Engineer: The target is a four-helix bundle copper-binding protein from Clostridium: MRVATMTTNNYQRCIDECNRCAKVCYECFEACVNEPDLNTKGNLVKTLMECAKMCEMLAELMSINDQFAKEHCRFCASICDKCAQECGIFKDDHYQKCAQECSACAKECRKISDM

The starting binder is a nanobody: QVQLQESGGGLVQAGGSLRLSCAASGSTFIINYMGWYRQAPGKEREFVAGIFLFGSTKYADSVKGRFTISRDNAKNTVYLQMNSLKPEDTAVYYCAVLDMFQYLLLLFGGEADPYWGQGTQVTVSS

Predicted structure:
């Protein structure tokens, strides 16, 4: 335990957003795989898994102040933008919620990667 | 290193009820899907019911309306309430768990390797 416990984690907003995004992607994945038109959404379901797992991993890396956190944030932002775009074309509430949350997550990730 | 422990099996008369439980311990991953499968002597293991992390459920046609699956996420435990049991329901019942990736592999025809329980015997007498 050091004086560092008094400092704010500069990543904390991004960590919180990544955790929230991962949960929403898990929720959306569950809804998607249980829909009758799943066979037309194979790319979306893969993107949802990728986004969820990237956000989980990134939140962990930022929590330990990993030396490559900025690089991971840059890639994660790209994945979240892609996920937001793919979800955003569907009208269902769970896709719209996922698009909004992934877009917010991408913005937070870009703030870190631009530092 | 997930360990699955089924319980609640036994002998019951046709028309009776049983409640199966399966507790998952030691998991280092998020259990996205928990399912019940059964295997009668001389037959292949077949799907019975499944439940996802956020509550979506699936049932085999043969048990729909008679069986109810539920889960307690705080305990990583899945339950199968079996009502109106028939002799055809006699089997060893296994629980299985999958993470998101394993489930996705099954969807695209890949080979998933779920974590399986040891099984619990359900016998329904006429």
């Amino acid at each position: 335990m050091r004086v560092a416990t008094m400092t704010t984690n500069n990543y904390q907003r991004c960590i919180d957003e990544c955790n929230r995004c991962a949960k929403v992607c898990y929720e959306c994945f569950e809804a998607c795989v249980n829909e009758p038109d799943l066979n037309t959404k194979g790319n979306l379901v893969k993107t949802l898994m990728e986004c969820a797992k990237m956000c989980e991993m990134l939140a962990e890396l930022m929590s330990i102040n990993d030396q490559f956190a900025k690089e991971h944030c840059r890639f994660c932002a790209s994945i979240c933008d892609k996920c937001a775009q793919e979800c955003g074309i569907f009208k269902d509430d769970h896709y719209q919620k996922c698009a909004q949350e992934c877009s917010a997550c991408a913005k937070e990730c870009r703030k870190i990667s631009d530092m | 290193q997930v360990q699955l422990q089924e319980s609640g099996g036994g002998l019951v008369q046709a028309g009776g009820s049983l409640r199966l439980s399966c507790a998952a311990s030691g998991s280092t991953f998020i259990i996205n899907y928990m399912g019940w499968y059964r295997q009668a002597p001389g037959k292949e293991r077949e799907f019975v019911a499944g439940i996802f992390l956020f509550g979506s459920t699936k049932y085999a046609d043969s048990v729909k309306g008679r069986f109810t699956i539920s889960r307690d996420n705080a305990k990583n435990t899945v339950y199968l309430q079996m009502n109106s049991l028939k002799p055809e329901d006699t089997a060893v019942y296994y629980c299985a768990v999958l993470d998101m990736f394993q489930y996705l592999l099954l969807l695209f025809g890949g080979e998933a390797d779920p974590y399986w329980g040891q099984g619990t015997q359900v016998t329904v007498s006429s």

Where do they meet?

Analyst: On a helical face running from target K23 to E60. The binder's CDR2 loop surrounds target E30, CDR3 covers a hydrophobic patch formed by target F29, V33, V45 and M49, and CDR1 touches target Y26. Numbering is sequential along each chain, not an antibody scheme. Every structure and binding effect here, however plausible, is computed rather than measured.

Engineer: Take L104I/F108N in CDR3. L104 rests against target F29, V45, K46 and M49, and F108 against target G42, V45 and K46. What happens?

Analyst: The pair is predicted to be severely damaging, so the starting design remains the incumbent, the best so far. No reliable pose emerges. Reshaping one hydrophobic side chain and making another polar probably spoils the cover over the patch, though their effects cannot be separated.

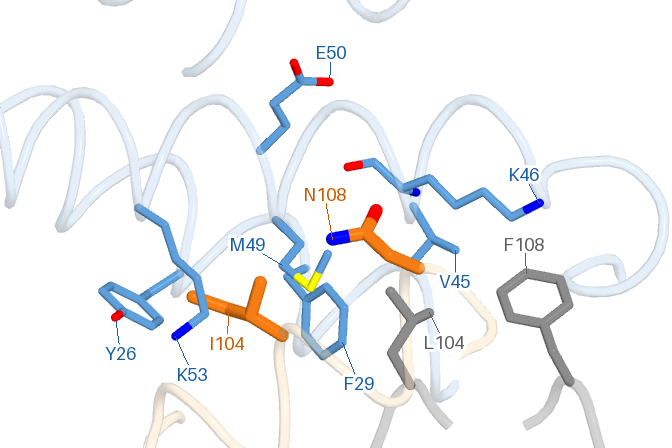
L104I/F108N overlaid on the incumbent's pose, with old side chains gray, new ones orange and target residues, including F29, V45, K46 and M49, blue. Only one of the repeated predictions is pictured each time, with dashes for its possible hydrogen bonds; the discussion ignores those that don't recur across predictions.

Engineer: What about M100A/P114A, also in CDR3? M100 touches target Y26, F29 and M49, while P114 has no lasting target contact.

Analyst: This variant is predicted to be tolerated, about level with the incumbent, and is not kept. A100 still reaches target F29 and M49. Binder I30 gains target E56 and binder D99 forms a salt bridge with target K53, but binder L107 and F108 lose target L38 and G42, respectively. The gains and losses may cancel.

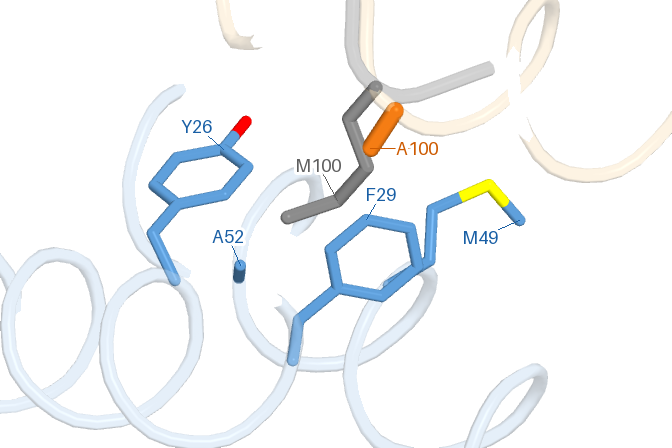
M100A beside target Y26, F29, M49 and A52.

Engineer: And M100A alone, replacing that same methionine against target Y26, F29 and M49?

Analyst: It is predicted to be advantageous and becomes the incumbent. A100 touches target Y26 and F29, and the new contacts of binder I30 and D99 appear again. A smaller side chain may let the loop settle closer. The comparison suggests that P114A offsets the benefit, perhaps by loosening the loop.

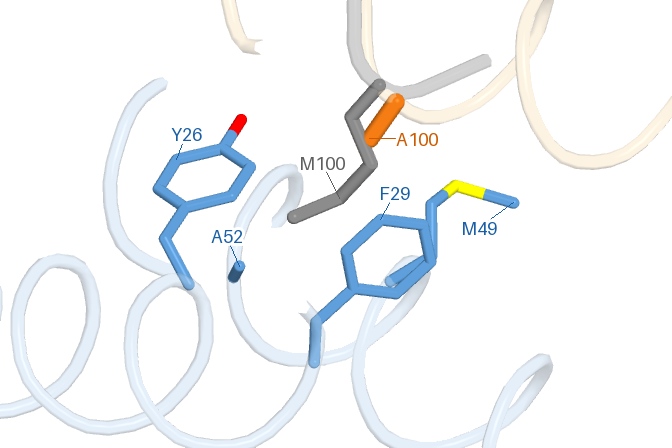
M100A with target Y26, F29, M49 and A52 around it.

Engineer: How does A100L/F108L fare? A100 sits on target Y26 and F29, and F108 on target G42, V45 and K46.

Analyst: The combination is predicted to be strongly damaging, and both mutations are dropped. The binder has no dependable placement. Leucine may crowd the space that alanine fits, or cover less surface than the phenylalanine ring, or both.

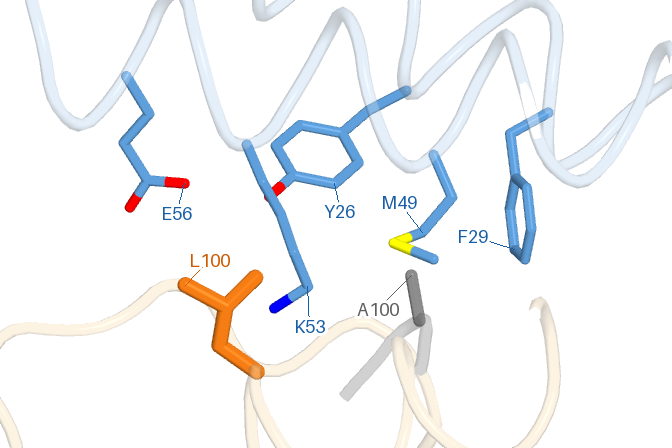
A100L overlaid on the incumbent's pose, near target Y26, F29, M49 and K53.

Engineer: In CDR2, G55 and S56 both make backbone hydrogen bonds to target E30, and the serine also lies against it and bonds through its hydroxyl. What does G55R/S56D do?

Analyst: It is predicted to be highly damaging, so the incumbent stays. No convincing complex forms. Aspartate would put a negative charge beside the glutamate, and replacing glycine could distort the turn that holds it. Either might be responsible.

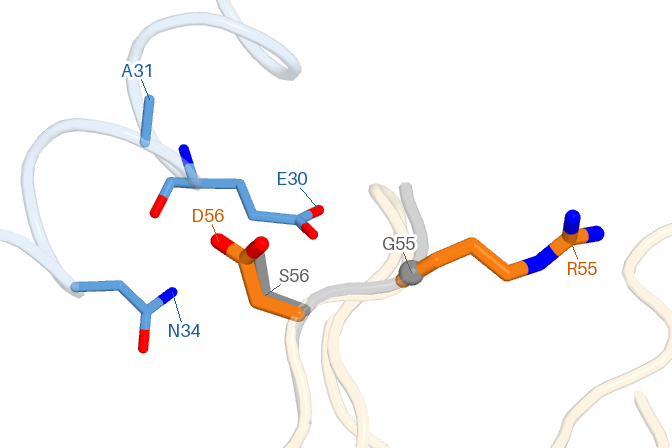
G55R/S56D overlaid on the incumbent's pose, beside target E30, A31 and N34.

Engineer: Consider F101R/L107F in CDR3, where F101 contacts target M49 and L107 contacts target V33.

Analyst: Together they are predicted to be severely damaging and are not retained. The pose is too uncertain to show new contacts. Arginine brings a charge to a nonpolar contact, and phenylalanine may be too bulky beside the valine, but neither is examined alone.

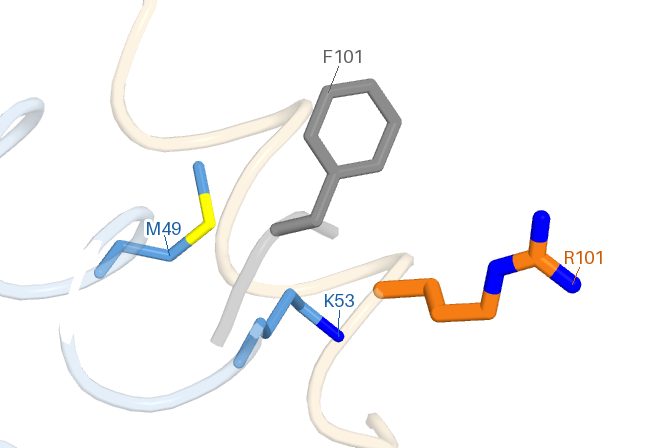
F101R overlaid on the incumbent's pose, near target M49 and K53.

Engineer: What about S56L, at the serine that hydrogen-bonds to target E30 and lies against it?

Analyst: That single mutation is predicted to be very damaging, leaving the incumbent in place. The binder finds no settled position. Leucine lacks the hydroxyl, and its bulk probably disturbs the backbone bonds around the glutamate too.

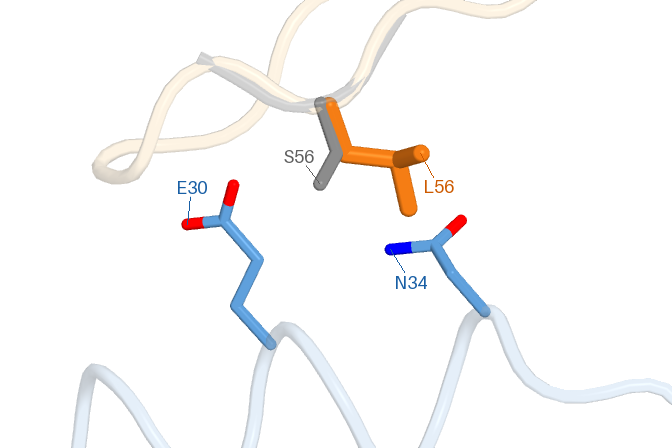
S56L overlaid on the incumbent's pose, beside target E30 and N34.

Engineer: Suppose F108L is made by itself, replacing the CDR3 ring that covers target G42, V45 and K46.

Analyst: It is predicted to be damaging, though less so than when paired with A100L, and phenylalanine stays. L108 only grazes target K46, and contact with target F29 passes from binder L104 to binder Y103. Leucine seems too small to span this end of the patch.

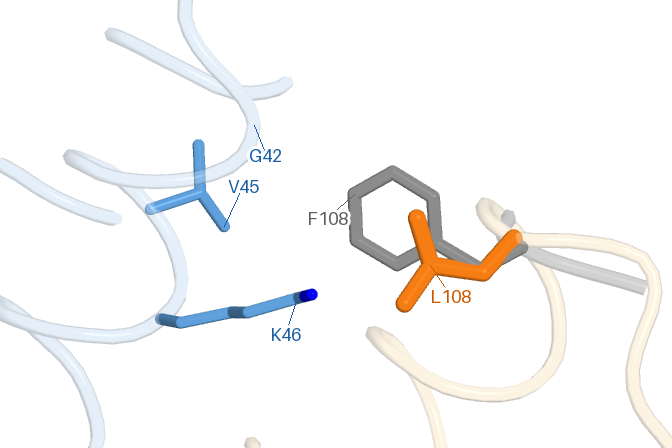
F108L beside target G42, V45 and K46.

Engineer: F54 in CDR2 lies across target K23, Y26, E27 and E30, with a backbone hydrogen bond to E30. How does F54L do?

Analyst: It is predicted to be strongly damaging and is discarded. With no trustworthy pose, the reason is an inference: a flat ring may spread along those helical side chains in a way that branched leucine cannot.

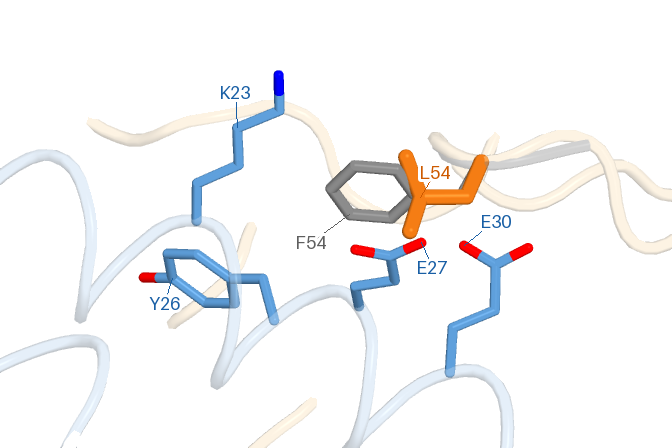
F54L overlaid on the incumbent's pose, near target K23, Y26, E27 and E30.

Engineer: And F54W, at the same phenylalanine over target K23, Y26, E27 and E30?

Analyst: Tryptophan is also predicted to be severely damaging, so F54 remains. Again the binder cannot be placed reliably. Being aromatic is apparently not enough: the larger ring system may push the loop away from target E30. Both substitutions point to a close fit for phenylalanine's size and shape.

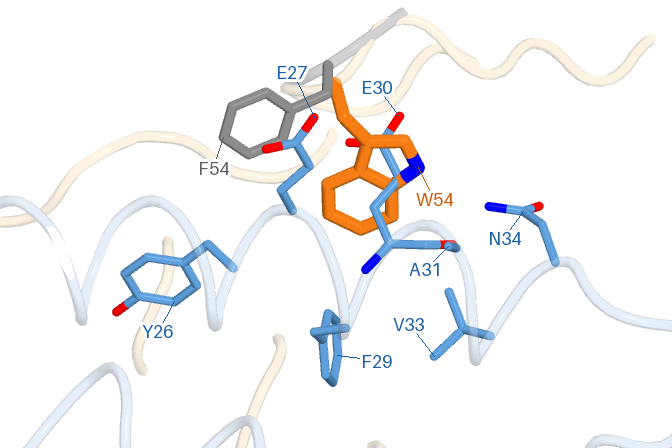
F54W overlaid on the incumbent's pose, near target Y26, E27, E30 and N34.

Engineer: What comes of F52H/S56Q in CDR2? F52 touches target E30, V33 and N34, and S56 holds target E30 through backbone and hydroxyl.

Analyst: The incumbent stands, because this variant is predicted to be highly damaging. It yields no clear binding geometry. Glutamine can form hydrogen bonds but may be too long for serine's place, and histidine makes a nonpolar contact more polar. The blame cannot be assigned to one of them.

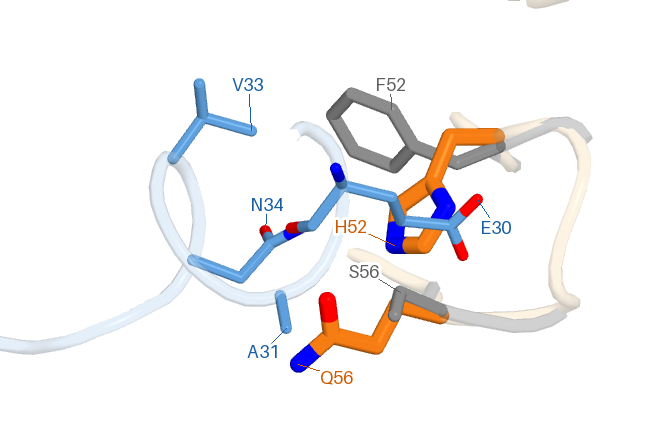
F52H/S56Q overlaid on the incumbent's pose, beside target E30, A31, V33 and N34.

Engineer: In CDR1, I30 contacts target Y26 and E56, and N32 contacts target Y26. What does I30S/N32F do?

Analyst: The pair is predicted to be advantageous, and both mutations join M100A in the incumbent. S30 has no persistent contact, while F32 lies against target F29 and E30. Binder A100 trades target F29 for M49, binder F52 loses target V33, and the salt bridge from binder D99 disappears. The new ring may bury enough surface to outweigh those losses, although this variant alone cannot divide the credit.

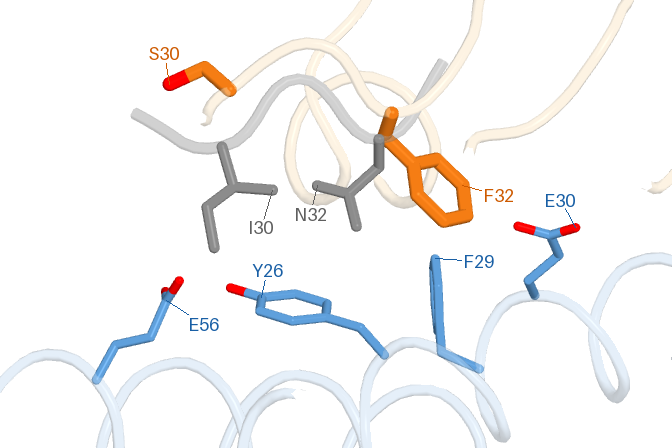
I30S/N32F with target Y26, F29, E30 and E56.

Engineer: Binder F52 now touches target E30 and N34. How about F52L?

Analyst: Leucine is predicted to be advantageous here and is carried forward. L52 touches only target E30. In CDR1, binder F29 gains target K53, and binder S30 now meets target Y26 and makes a backbone hydrogen bond to target E56. Meanwhile, binder A100 and L104 lose target M49, and binder L107 loses target L38. The smaller side chain may let the binder tilt and bring CDR1 closer.

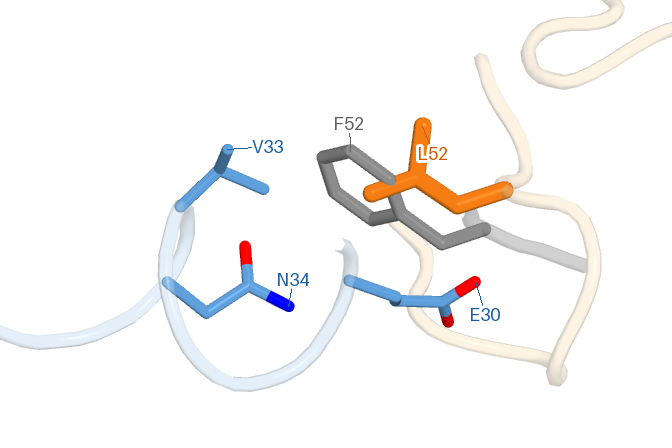
F52L beside target E30, V33 and N34.

Engineer: Take F29S/L52G. Binder F29 rests on target K53, and binder L52 on target E30.

Analyst: That is predicted to be very damaging, and neither mutation is kept. No credible pose results. Both remove hydrophobic bulk, and glycine may also make CDR2 too flexible, but their separate effects are unknown.

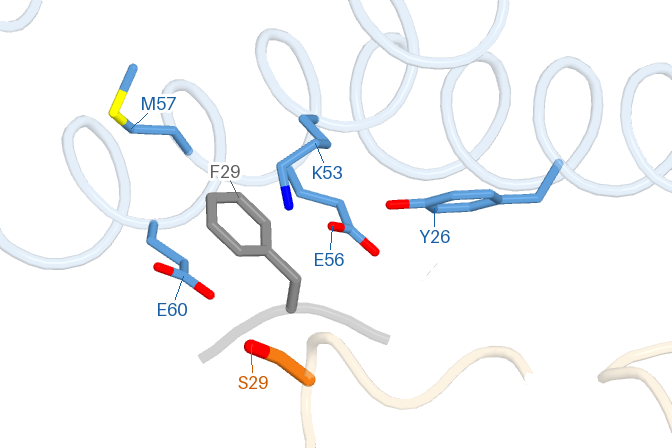
F29S near target Y26, K53, E56, M57 and E60.

Engineer: What about Y103Q in CDR3, where the tyrosine leans on target V33?

Analyst: It is predicted to be strongly damaging, so tyrosine stays. Q103 touches target F29 instead, and binder A100 loses its contact with that residue. Binder L107 and F108 regain target L38 and G42, respectively. These shifts do not explain so large a drop, though a flexible polar side chain probably shields the valine less well than a ring.

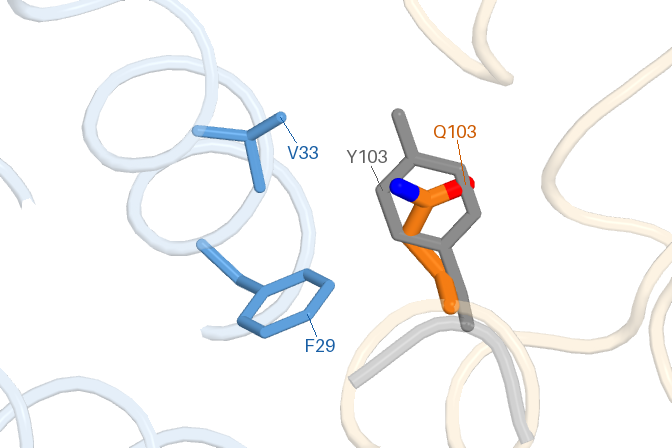
Y103Q beside target F29 and V33.

Engineer: And F32N, which restores the original asparagine where the CDR1 phenylalanine meets target F29 and E30?

Analyst: The reversal is predicted to be severely damaging, and F32 is retained. N32 returns to target Y26. Binder A100 and L104 recover target M49, but binder S56 no longer lies snugly against target E30. This isolates the value of phenylalanine in the incumbent, where it probably both covers target F29 and supports the grip on the glutamate.

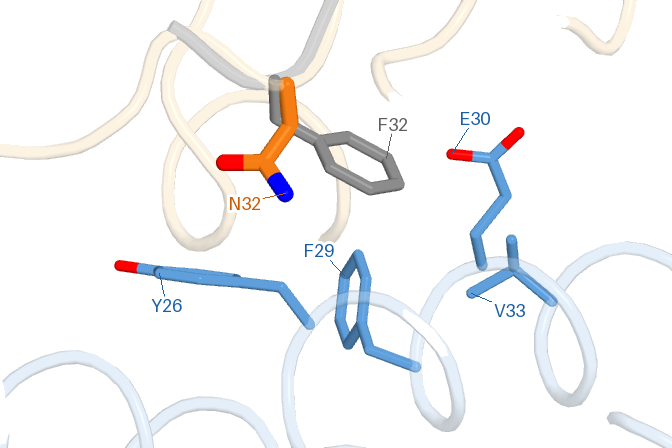
F32N with target Y26, F29, E30 and V33.

Engineer: Which design is best overall?

Analyst: The one carrying I30S/N32F/F52L/M100A, which is predicted to be far better than the start and has a confidently modelled interface: QVQLQESGGGLVQAGGSLRLSCAASGSTFSIFYMGWYRQAPGKEREFVAGILLFGSTKYADSVKGRFTISRDNAKNTVYLQMNSLKPEDTAVYYCAVLDAFQYLLLLFGGEADPYWGQGTQVTVSS

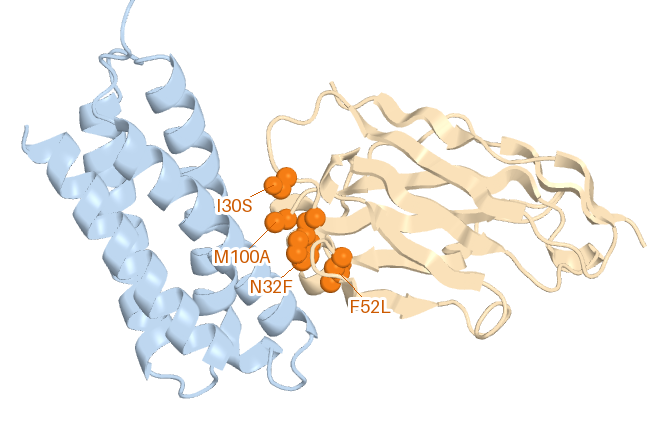
The whole final complex, with the target pale blue, the binder pale orange and the side chains of I30S/N32F/F52L/M100A as orange spheres.

Engineer: What does this target want from a binder?

Analyst: The predictions favor a CDR2 loop that cradles target E30 with backbone hydrogen bonds from binder residues 53 to 56, with a small hydroxyl side chain at 56, phenylalanine at 54 and leucine at 52. In CDR1, they favor phenylalanine at 32, against target F29 and E30. In CDR3, they favor a small alanine at 100, tyrosine at 103 over target V33 and phenylalanine at 108 over target V45. Binder F29, F101, L104 and L107 add hydrophobic cover, though they change only in pairs, and binder D99 forms a salt bridge with target K53.

The predictions argue against replacing binder S56 with anything bulkier, resizing the ring at 54, shrinking the one at 108, or trading the aromatics at 32 and 103 for polar amides. Size seems best matched position by position, since trimming helps at binder 52 and 100, while a ring helps at 32.